# Editing a nanobody against uroporphyrin-III c-methyltransferase

Target, uroporphyrin-III c-methyltransferase from Alphaproteobacteria: MHSPISIGRVYEPSSPDDGLRVLVDRLWPRGLSKNEAAVDLWPKDITPSSELRKLYHSGSMSWDDFYKAYQRELNAADDALQAFEQTVSGRCLRLLTAAKNLERNHAVVLREVLLRRARG

Starting nanobody (numbered sequentially, like the target): QVQLVESGGGLVQAGGSLRLSCVVSGSTAGYYLAGWYRQAPGKQRELVAAILRNGGTDYVDSVKGRFTISKDNAKKTVYLQMNSLKPEDTADYFCNLLKNFSSLEVVWGQGTQVTVSS

Structure prediction before any mutation:
Amino acid sequence: MHSPISIGRVYEPSSPDDGLRVLVDRLWPRGLSKNEAAVDLWPKDITPSSELRKLYHSGSMSWDDFYKAYQRELNAADDALQAFEQTVSGRCLRLLTAAKNLERNHAVVLREVLLRRARG
Amino acid sequence: QVQLVESGGGLVQAGGSLRLSCVVSGSTAGYYLAGWYRQAPGKQRELVAAILRNGGTDYVDSVKGRFTISKDNAKKTVYLQMNSLKPEDTADYFCNLLKNFSSLEVVWGQGTQVTVSS
């Protein structure tokens, strides 16, 4: 049975139902200590590259182009994804981000990739 | 470097109990996220139990109410108490620690075999 993957803001309080709390931003969230954030894992190697993040935040790139570009980065990062998958195997995950838009952000893309890889 | 040594495995009849130990040696720097996994022949390694950052615990459904994970910080030991053992619990049992959360450094032990007879 596949473990659920949820998405939330890193600034929101943790819940016992979160499982492993995984920060998926490349940069640490402003104004939070490690203790306050209650982050269990910070797998920088599977977050969007600094170049891609800057392009998207500058307004130079549409959501659809970002979505495709980040998917391409993840497809090229198989070793990093396998290491992450082995570390978290069998556990519920909550992907955390400082992004305010929880419907259109990189955590949504990562969740879709992880779920697709878990099905085979 | 950090090393993990599991012990406490063996042959036991169905319905019996075993307590597995995972002794941690090496640096105590940083913090560790401990887990017990198992691997049956021909199958992938699967999570059995884990200790969360806040001290809470998580278990795979098939062992809930039968297995208990705990730790003793003074002895640097992580335990798995296994009660009401079933033949399907037969596997190599491994403990792990997450040493560095940003680089996903995971340390594994060599494992201890648990065999549950009929």
């Amino acid at each position: 049975m596949h473990s659920p993957i949820s998405i939330g803001r890193v600034y929101e309080p943790s819940s016992p139902d979160d499982g492993l709390r995984v920060l998926v931003d490349r940069l640490w969230p402003r104004g939070l200590s490690k203790n306050e954030a209650a982050v269990d894992l910070w797998p920088k190697d599977i977050t969007p590259s600094s170049e891609l993040r800057k392009l998207y935040h500058s307004g130079s790139m549409s959501w659809d182009d970002f979505y495709k570009a980040y998917q391409r980065e993840l497809n090229a990062a198989d070793d990093a994804l396998q290491a992450f998958e082995q570390t978290v195997s069998g556990r519920c995950l909550r992907l955390l981000t400082a992004a305010k838009n929880l419907e259109r952000n990189h955590a949504v893309v990562l969740r879709e990739v992880l779920l697709r890889r878990a099905r085979g | 470097q950090v090393q993990l040594v599991e012990s406490g495995g063996g042959l036991v009849q169905a319905g019996g109990s075993l307590r597995l130990s995972c002794v941690v040696s090496g640096s105590t720097a940083g913090y560790y996220l401990a887990g017990w996994y198992r691997q049956a022949p021909g199958k992938q390694r699967e999570l059995v139990a884990a200790i969360l950052r806040n001290g809470g615990t998580d278990y795979v459904d098939s062992v809930k109410g039968r297995f208990t994970i705990s730790k003793d910080n003074a002895k640097k030991t992580v335990y798995l108490q296994m009660n009401s053992l079933k033949p399907e619990d037969t596997a190599d049992y491994f403990c792990n620690l997450l040493k560095n959360f940003s680089s996903l450094e995971v340390v594994w032990g060599q494992g201890t075999q648990v065999t549950v007879s009929s």

All structures and binding outcomes here were computed rather than measured.

## 1. L52→E

For the L52→E variant, predicted affinity declined. The binder's L52, in CDR2, had only grazed target R91. Glutamate could not be modelled in a reliable binding pose, so contacts offered no explanation. The starting design remained the running best.

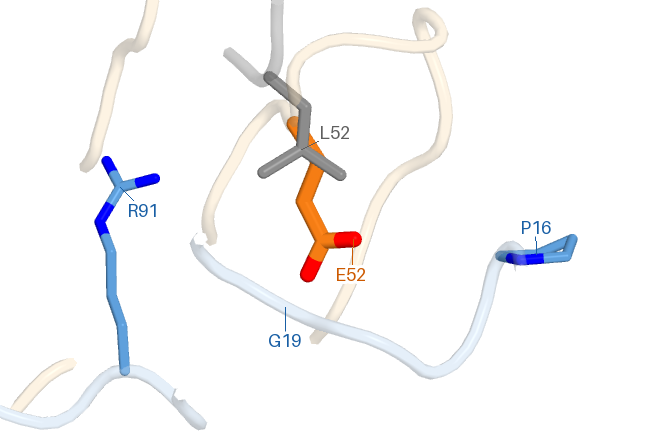
L52→E near target P16, G19 and R91, with the old side chain gray, the new one orange and target residues blue. Only one of the repeated predictions is pictured each time, with dashes for its possible hydrogen bonds; the description keeps to bonds found in a majority of the models.

## 2. L33→W + S102→Y

L33→W + S102→Y was predicted to bind far worse than the running best and was dropped. L33, in CDR1, had brushed target L20, D40 and R91, and S102, in CDR3, target W42. The added bulk may have disrupted the fit, but no dependable pose emerged to implicate either edit.

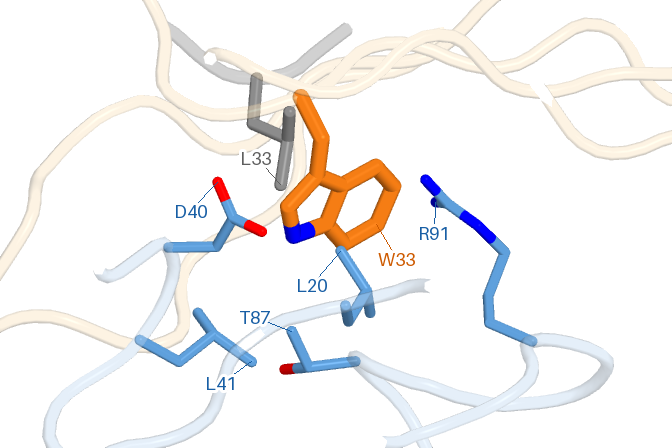
L33→W near target L20, D40, L41 and R91.

## 3. R53→T + G56→R

The R53→T + G56→R change was predicted to help binding and became the running best. Like R53, T53 lay against target A38 and hydrogen-bonded to the V39 backbone, but it added hydrogen bonds to D40. Position 56, previously without stable contact, now formed a salt bridge with target D40 and a hydrogen bond to the G19 backbone, despite R21's positive charge nearby.

The pose shifted, bringing binder L33 against target L41, L52 against D40, and N54 into a hydrogen bond with the N35 backbone. Together, the CDR2 edits seemed to anchor the loop around D40.

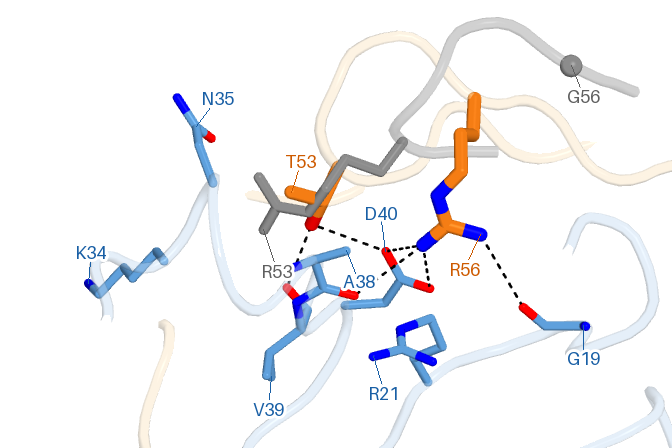
R53→T + G56→R near target G19, R21, A38, V39 and D40.

## 4. N54→S + F101→M

For N54→S + F101→M, modelled affinity fell, and neither edit was kept. In CDR2, S54 gave up the contacts with target N35 and merely brushed D40. In CDR3, F101 had covered target W28, K34, V39 and W42; methionine packed only against V39, though it gained a main-chain hydrogen bond with W42. Either loss could have mattered.

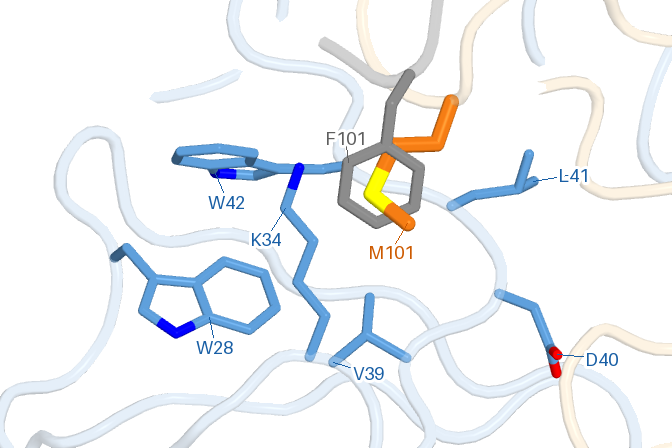
F101→M near target W28, K34, V39 and W42.

## 5. L98→I + F101→R

L98→I + F101→R made the binder a predicted improvement on the running best and was carried forward. In CDR3, I98 kept leucine's contact with target L41 and also reached T87. R101 left W28 and K34, but lay along L41 and W42 and hydrogen-bonded to the V39 and W42 backbones. Binder L104 gained contact with L41 as L33 lost it. Arginine's long stem and polar tip plausibly suited this mix of hydrophobic surface and exposed backbone, though neither edit was tested alone.

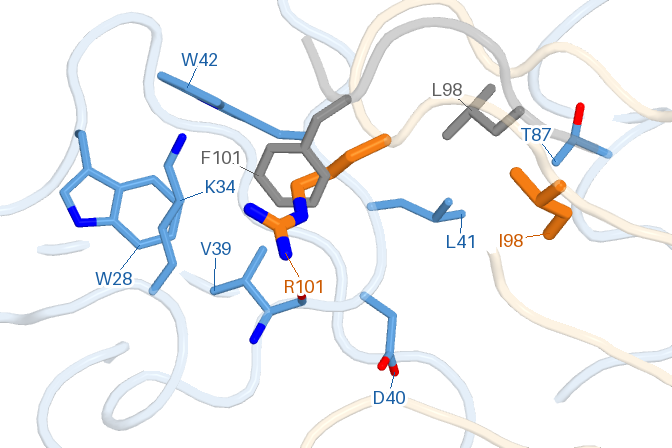
L98→I + F101→R near target V39, L41, W42 and T87.

## 6. L33→E + L52→Y

The L33→E + L52→Y change hurt predicted binding and was discarded. Both leucines had rested against target D40. E33 withdrew, possibly repelled by that acid, and only skimmed L20 and R91, while Y52 spread over G19, L20 and D40. Binder R101 lost its packing against W42, and new hydrogen bonds to target S89 and R91 evidently did not compensate.

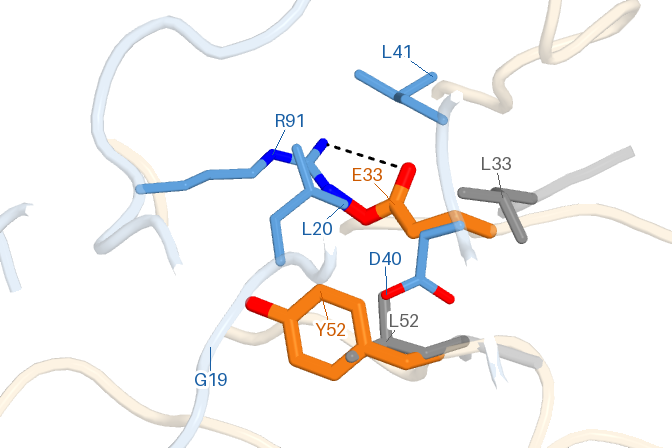
L33→E + L52→Y near target G19, L20, D40 and R91.

## 7. L52→F + D58→E

For L52→F + D58→E, computed affinity dropped sharply, so the running best stood. F52 added target L20 to its D40 contact, while E58 in CDR2, like aspartate, hardly met G19 and R91. Binder T53 lost packing against D40, and R101 traded packing on W42 for W28 and D40. The ring may have unsettled its neighbors, but the contacts did not clearly account for so large a loss.

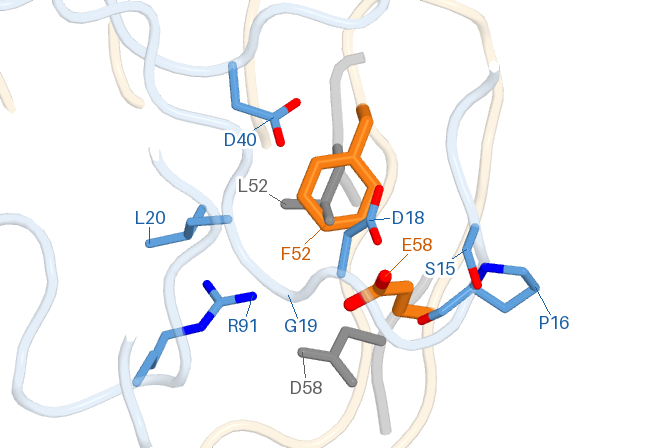
L52→F + D58→E near target G19, L20, D40 and R91.

## 8. S102→Y

In predicted binding, S102→Y left the binder on par with the running best, and serine stayed. Tyrosine exchanged a hydrogen bond to the target's W42 backbone for packing against W42 and K44, apparently an even trade.

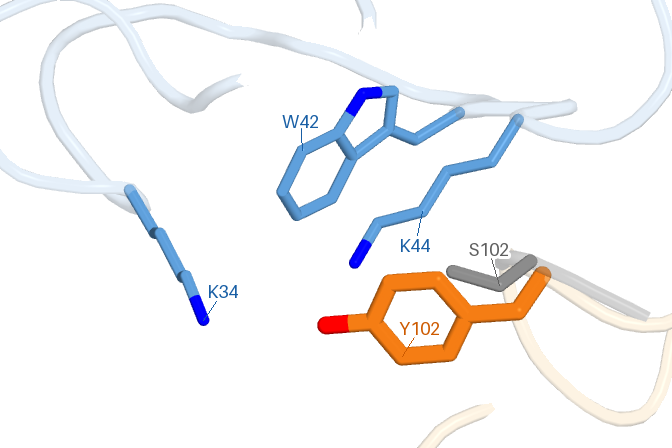
S102→Y near target W42 and K44.

## 9. N54→R + S102→V

The N54→R + S102→V change improved modelled binding, giving a new running best. N54 had by then been resting against target A38; arginine stretched along E36, A37 and A38 and hydrogen-bonded to the E36 backbone. V102 swapped serine's hydrogen bond for packing against W42 and K44. Binder R101 moved its packing from W42 to W28, and V106 loosened from T87. Tyrosine had made the same swap at 102 without benefit, hinting at a role for R54 without isolating it.

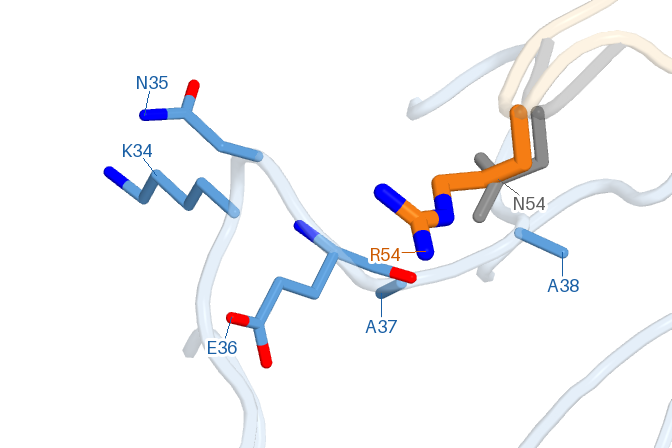
N54→R near target E36, A37 and A38.

## 10. L52→A

For L52→A, predicted affinity fell steeply, and leucine was retained. Alanine scarcely reached target D40, binder T53 lost its hydrogen bonds to D40, and framework Y37 lost one to R91. Since larger and charged replacements had also fared poorly, leucine probably had the size and shape to support T53.

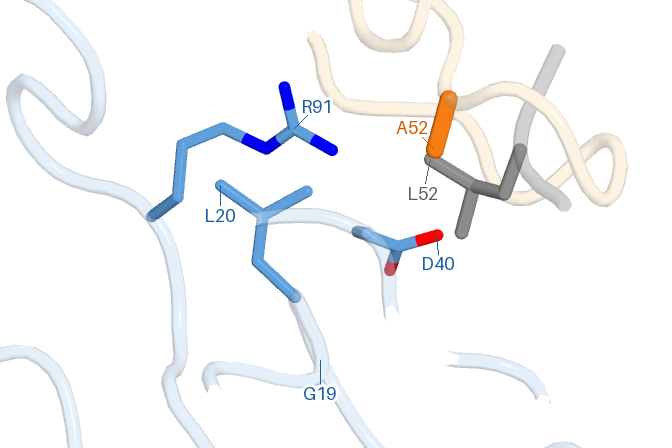
L52→A near target L20, D40 and R91.

## 11. L33→D

L33→D was predicted to make the binder far inferior to the running best and was rejected. Where leucine had packed against target D40, aspartate only grazed D40 and L41. The T53–D40 and Y37–R91 hydrogen bonds again disappeared. Placing an acid beside D40 while removing hydrophobic surface was the likely cost.

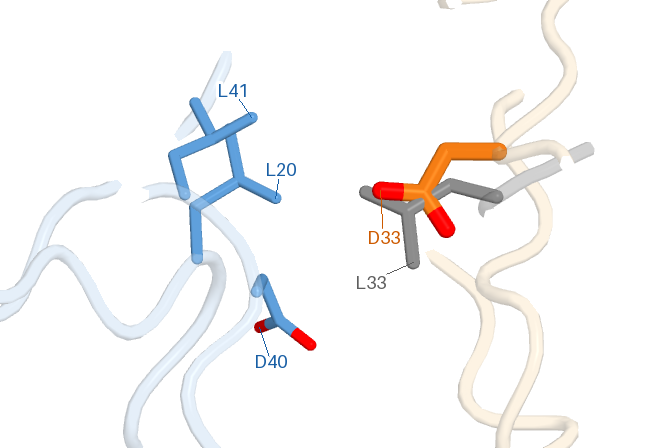
L33→D near target L20, D40 and L41.

## 12. D58→I + R101→Y

The D58→I + R101→Y change badly hurt predicted binding and was not kept. D58 had been marginal, near target G19 and R91, whereas R101 had engaged W28, V39, L41 and W42. That made arginine's removal the likelier cause, but there was no reliable pose to check.

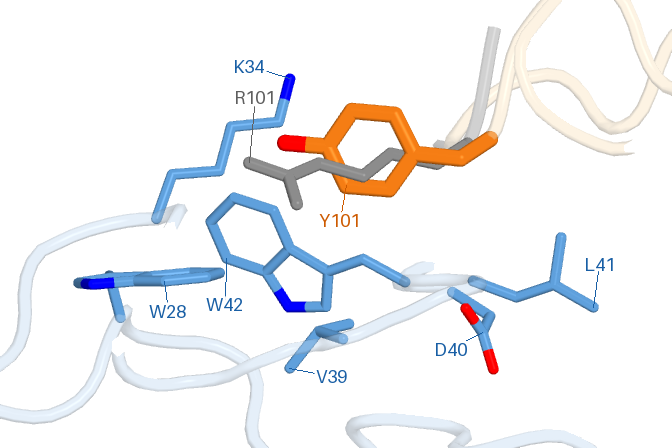
R101→Y near target W28, V39, L41 and W42.

## 13. V106→N

For V106→N, predicted affinity rose, and the variant became the running best. Both valine and asparagine at this CDR3 position only brushed target T87, so the contacts did not explain the gain.

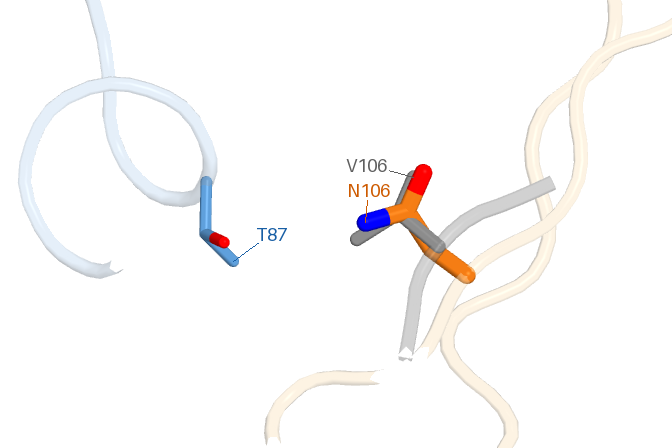
V106→N near target T87.

## 14. L33→Y + T53→S

L33→Y + T53→S left the binder well below the running best in modelled binding and was dropped. S53 preserved threonine's contacts with target D40, but Y33 left D40 for L20, and binder I98 and R101 both came off L41. This suggested that the ring fitted poorly, although the missing threonine methyl could also have contributed.

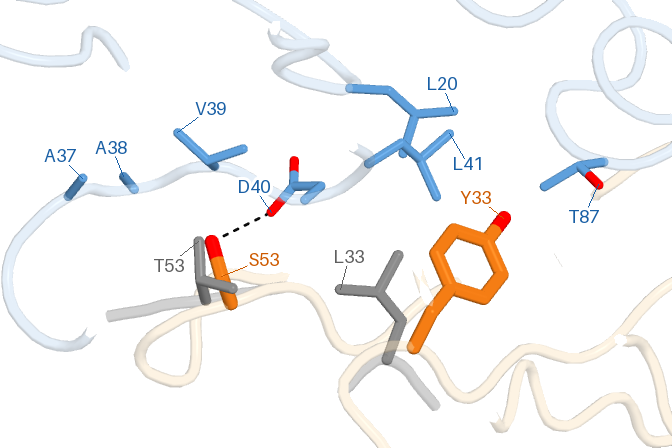
L33→Y + T53→S near target L20, D40 and L41.

## 15. T53→M + R56→S

The T53→M + R56→S change was predicted to weaken binding greatly and was discarded. Neither new residue held a stable contact, erasing T53's hydrogen bonds and R56's salt bridge to target D40. Binder R54 left E36 to take over the salt bridge and the G19 hydrogen bond, but apparently could not replace the original arrangement.

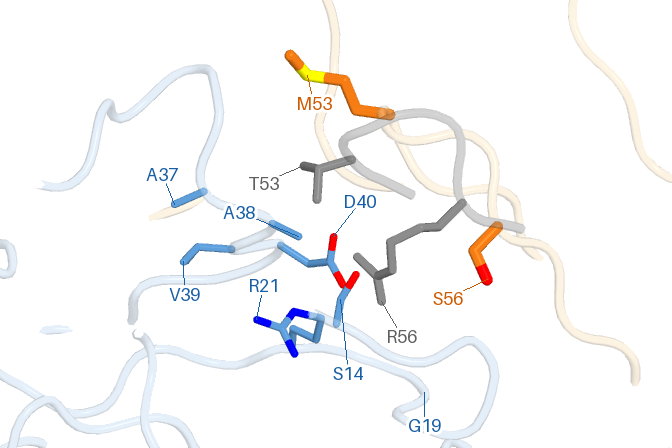
T53→M + R56→S near target G19, R21 and D40.

## 16. R101→I + V102→Y

For R101→I + V102→Y, computed affinity declined markedly, and neither edit survived. Y102 met target W42 and K44 as valine had. I101 packed against D40, L41 and W42 and kept the main-chain bond to W42, but lost W28 and the hydrogen bond to V39. Binder R54 also left E36. With tyrosine previously tolerated at 102, losing arginine's reach seemed the likelier problem.

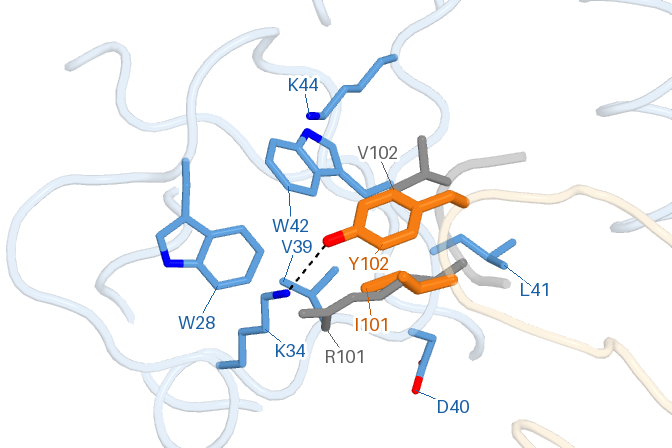
R101→I + V102→Y near target W28, V39, W42 and K44.

## 17. R56→Q

R56→Q made the binder far weaker than the running best in the prediction, so arginine stayed. Glutamine hydrogen-bonded to the target's P16 backbone, abandoning G19, R21 and the D40 salt bridge. Binder R54 also lost E36, and I98 lost L41. The salt bridge presumably outweighed any repulsion from R21.

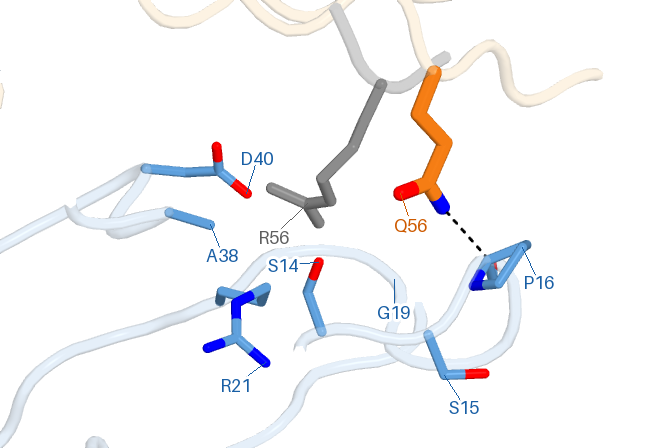
R56→Q near target P16, G19, R21 and D40.

## 18. R54→M + R101→K

The R54→M + R101→K change strongly reduced predicted binding and was not adopted. M54 still lay against target E36 and A38 but lost A37 and the backbone hydrogen bond. K101 kept L41 and the main-chain bond to W42 but lost W28 and V39. Length at 54 and charge at 101 were apparently insufficient together to replace arginine's hydrogen bonding.

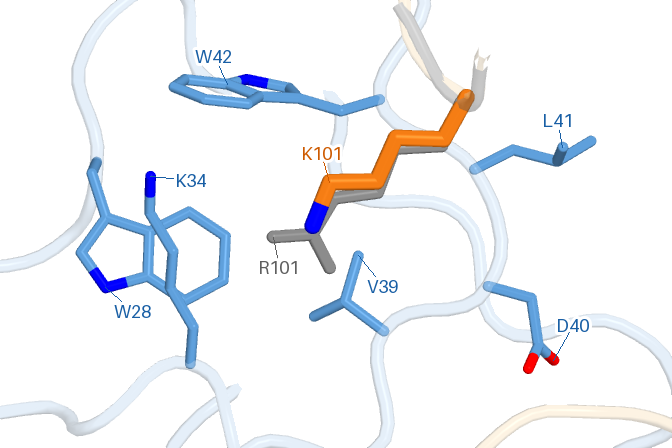
R101→K near target W28, V39, L41 and W42.

## What the target wants from a binder

The best design was variant 13, carrying R53→T + N54→R + G56→R + L98→I + F101→R + S102→V + V106→N. It was predicted to bind far better than the starting nanobody, with a confidently modelled interface.

Final sequence: QVQLVESGGGLVQAGGSLRLSCVVSGSTAGYYLAGWYRQAPGKQRELVAAILTRGRTDYVDSVKGRFTISKDNAKKTVYLQMNSLKPEDTADYFCNLIKNRVSLENVWGQGTQVTVSS

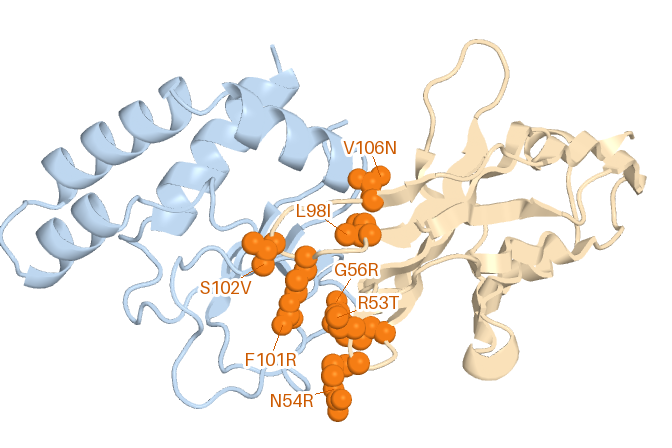
The final complex, with the target pale blue, the binder pale orange and side chains that differ from the start as orange spheres.

The predictions favored a binder centered on target D40, with a small hydrogen-bonding residue at 53, a salt-bridging arginine at 56, and leucines at 33 and 52. On either side, they favored arginines that reached the target's backbone: R54 at E36, and R101 at V39 and W42. Hydrophobic I98 and L104 covered target L41, with L104 also meeting F84, while framework Y37 and L47 engaged R91. Position 102 accepted varied side chains, and asparagine was preferred to valine at 106 for no visible reason.

The predictions argued against acids or aromatic rings at 33 and 52, shrinking L52, and replacing the arginines at 54, 56 or 101. The evidence was firmest for L33, L52 and R56, where single edits isolated the effect.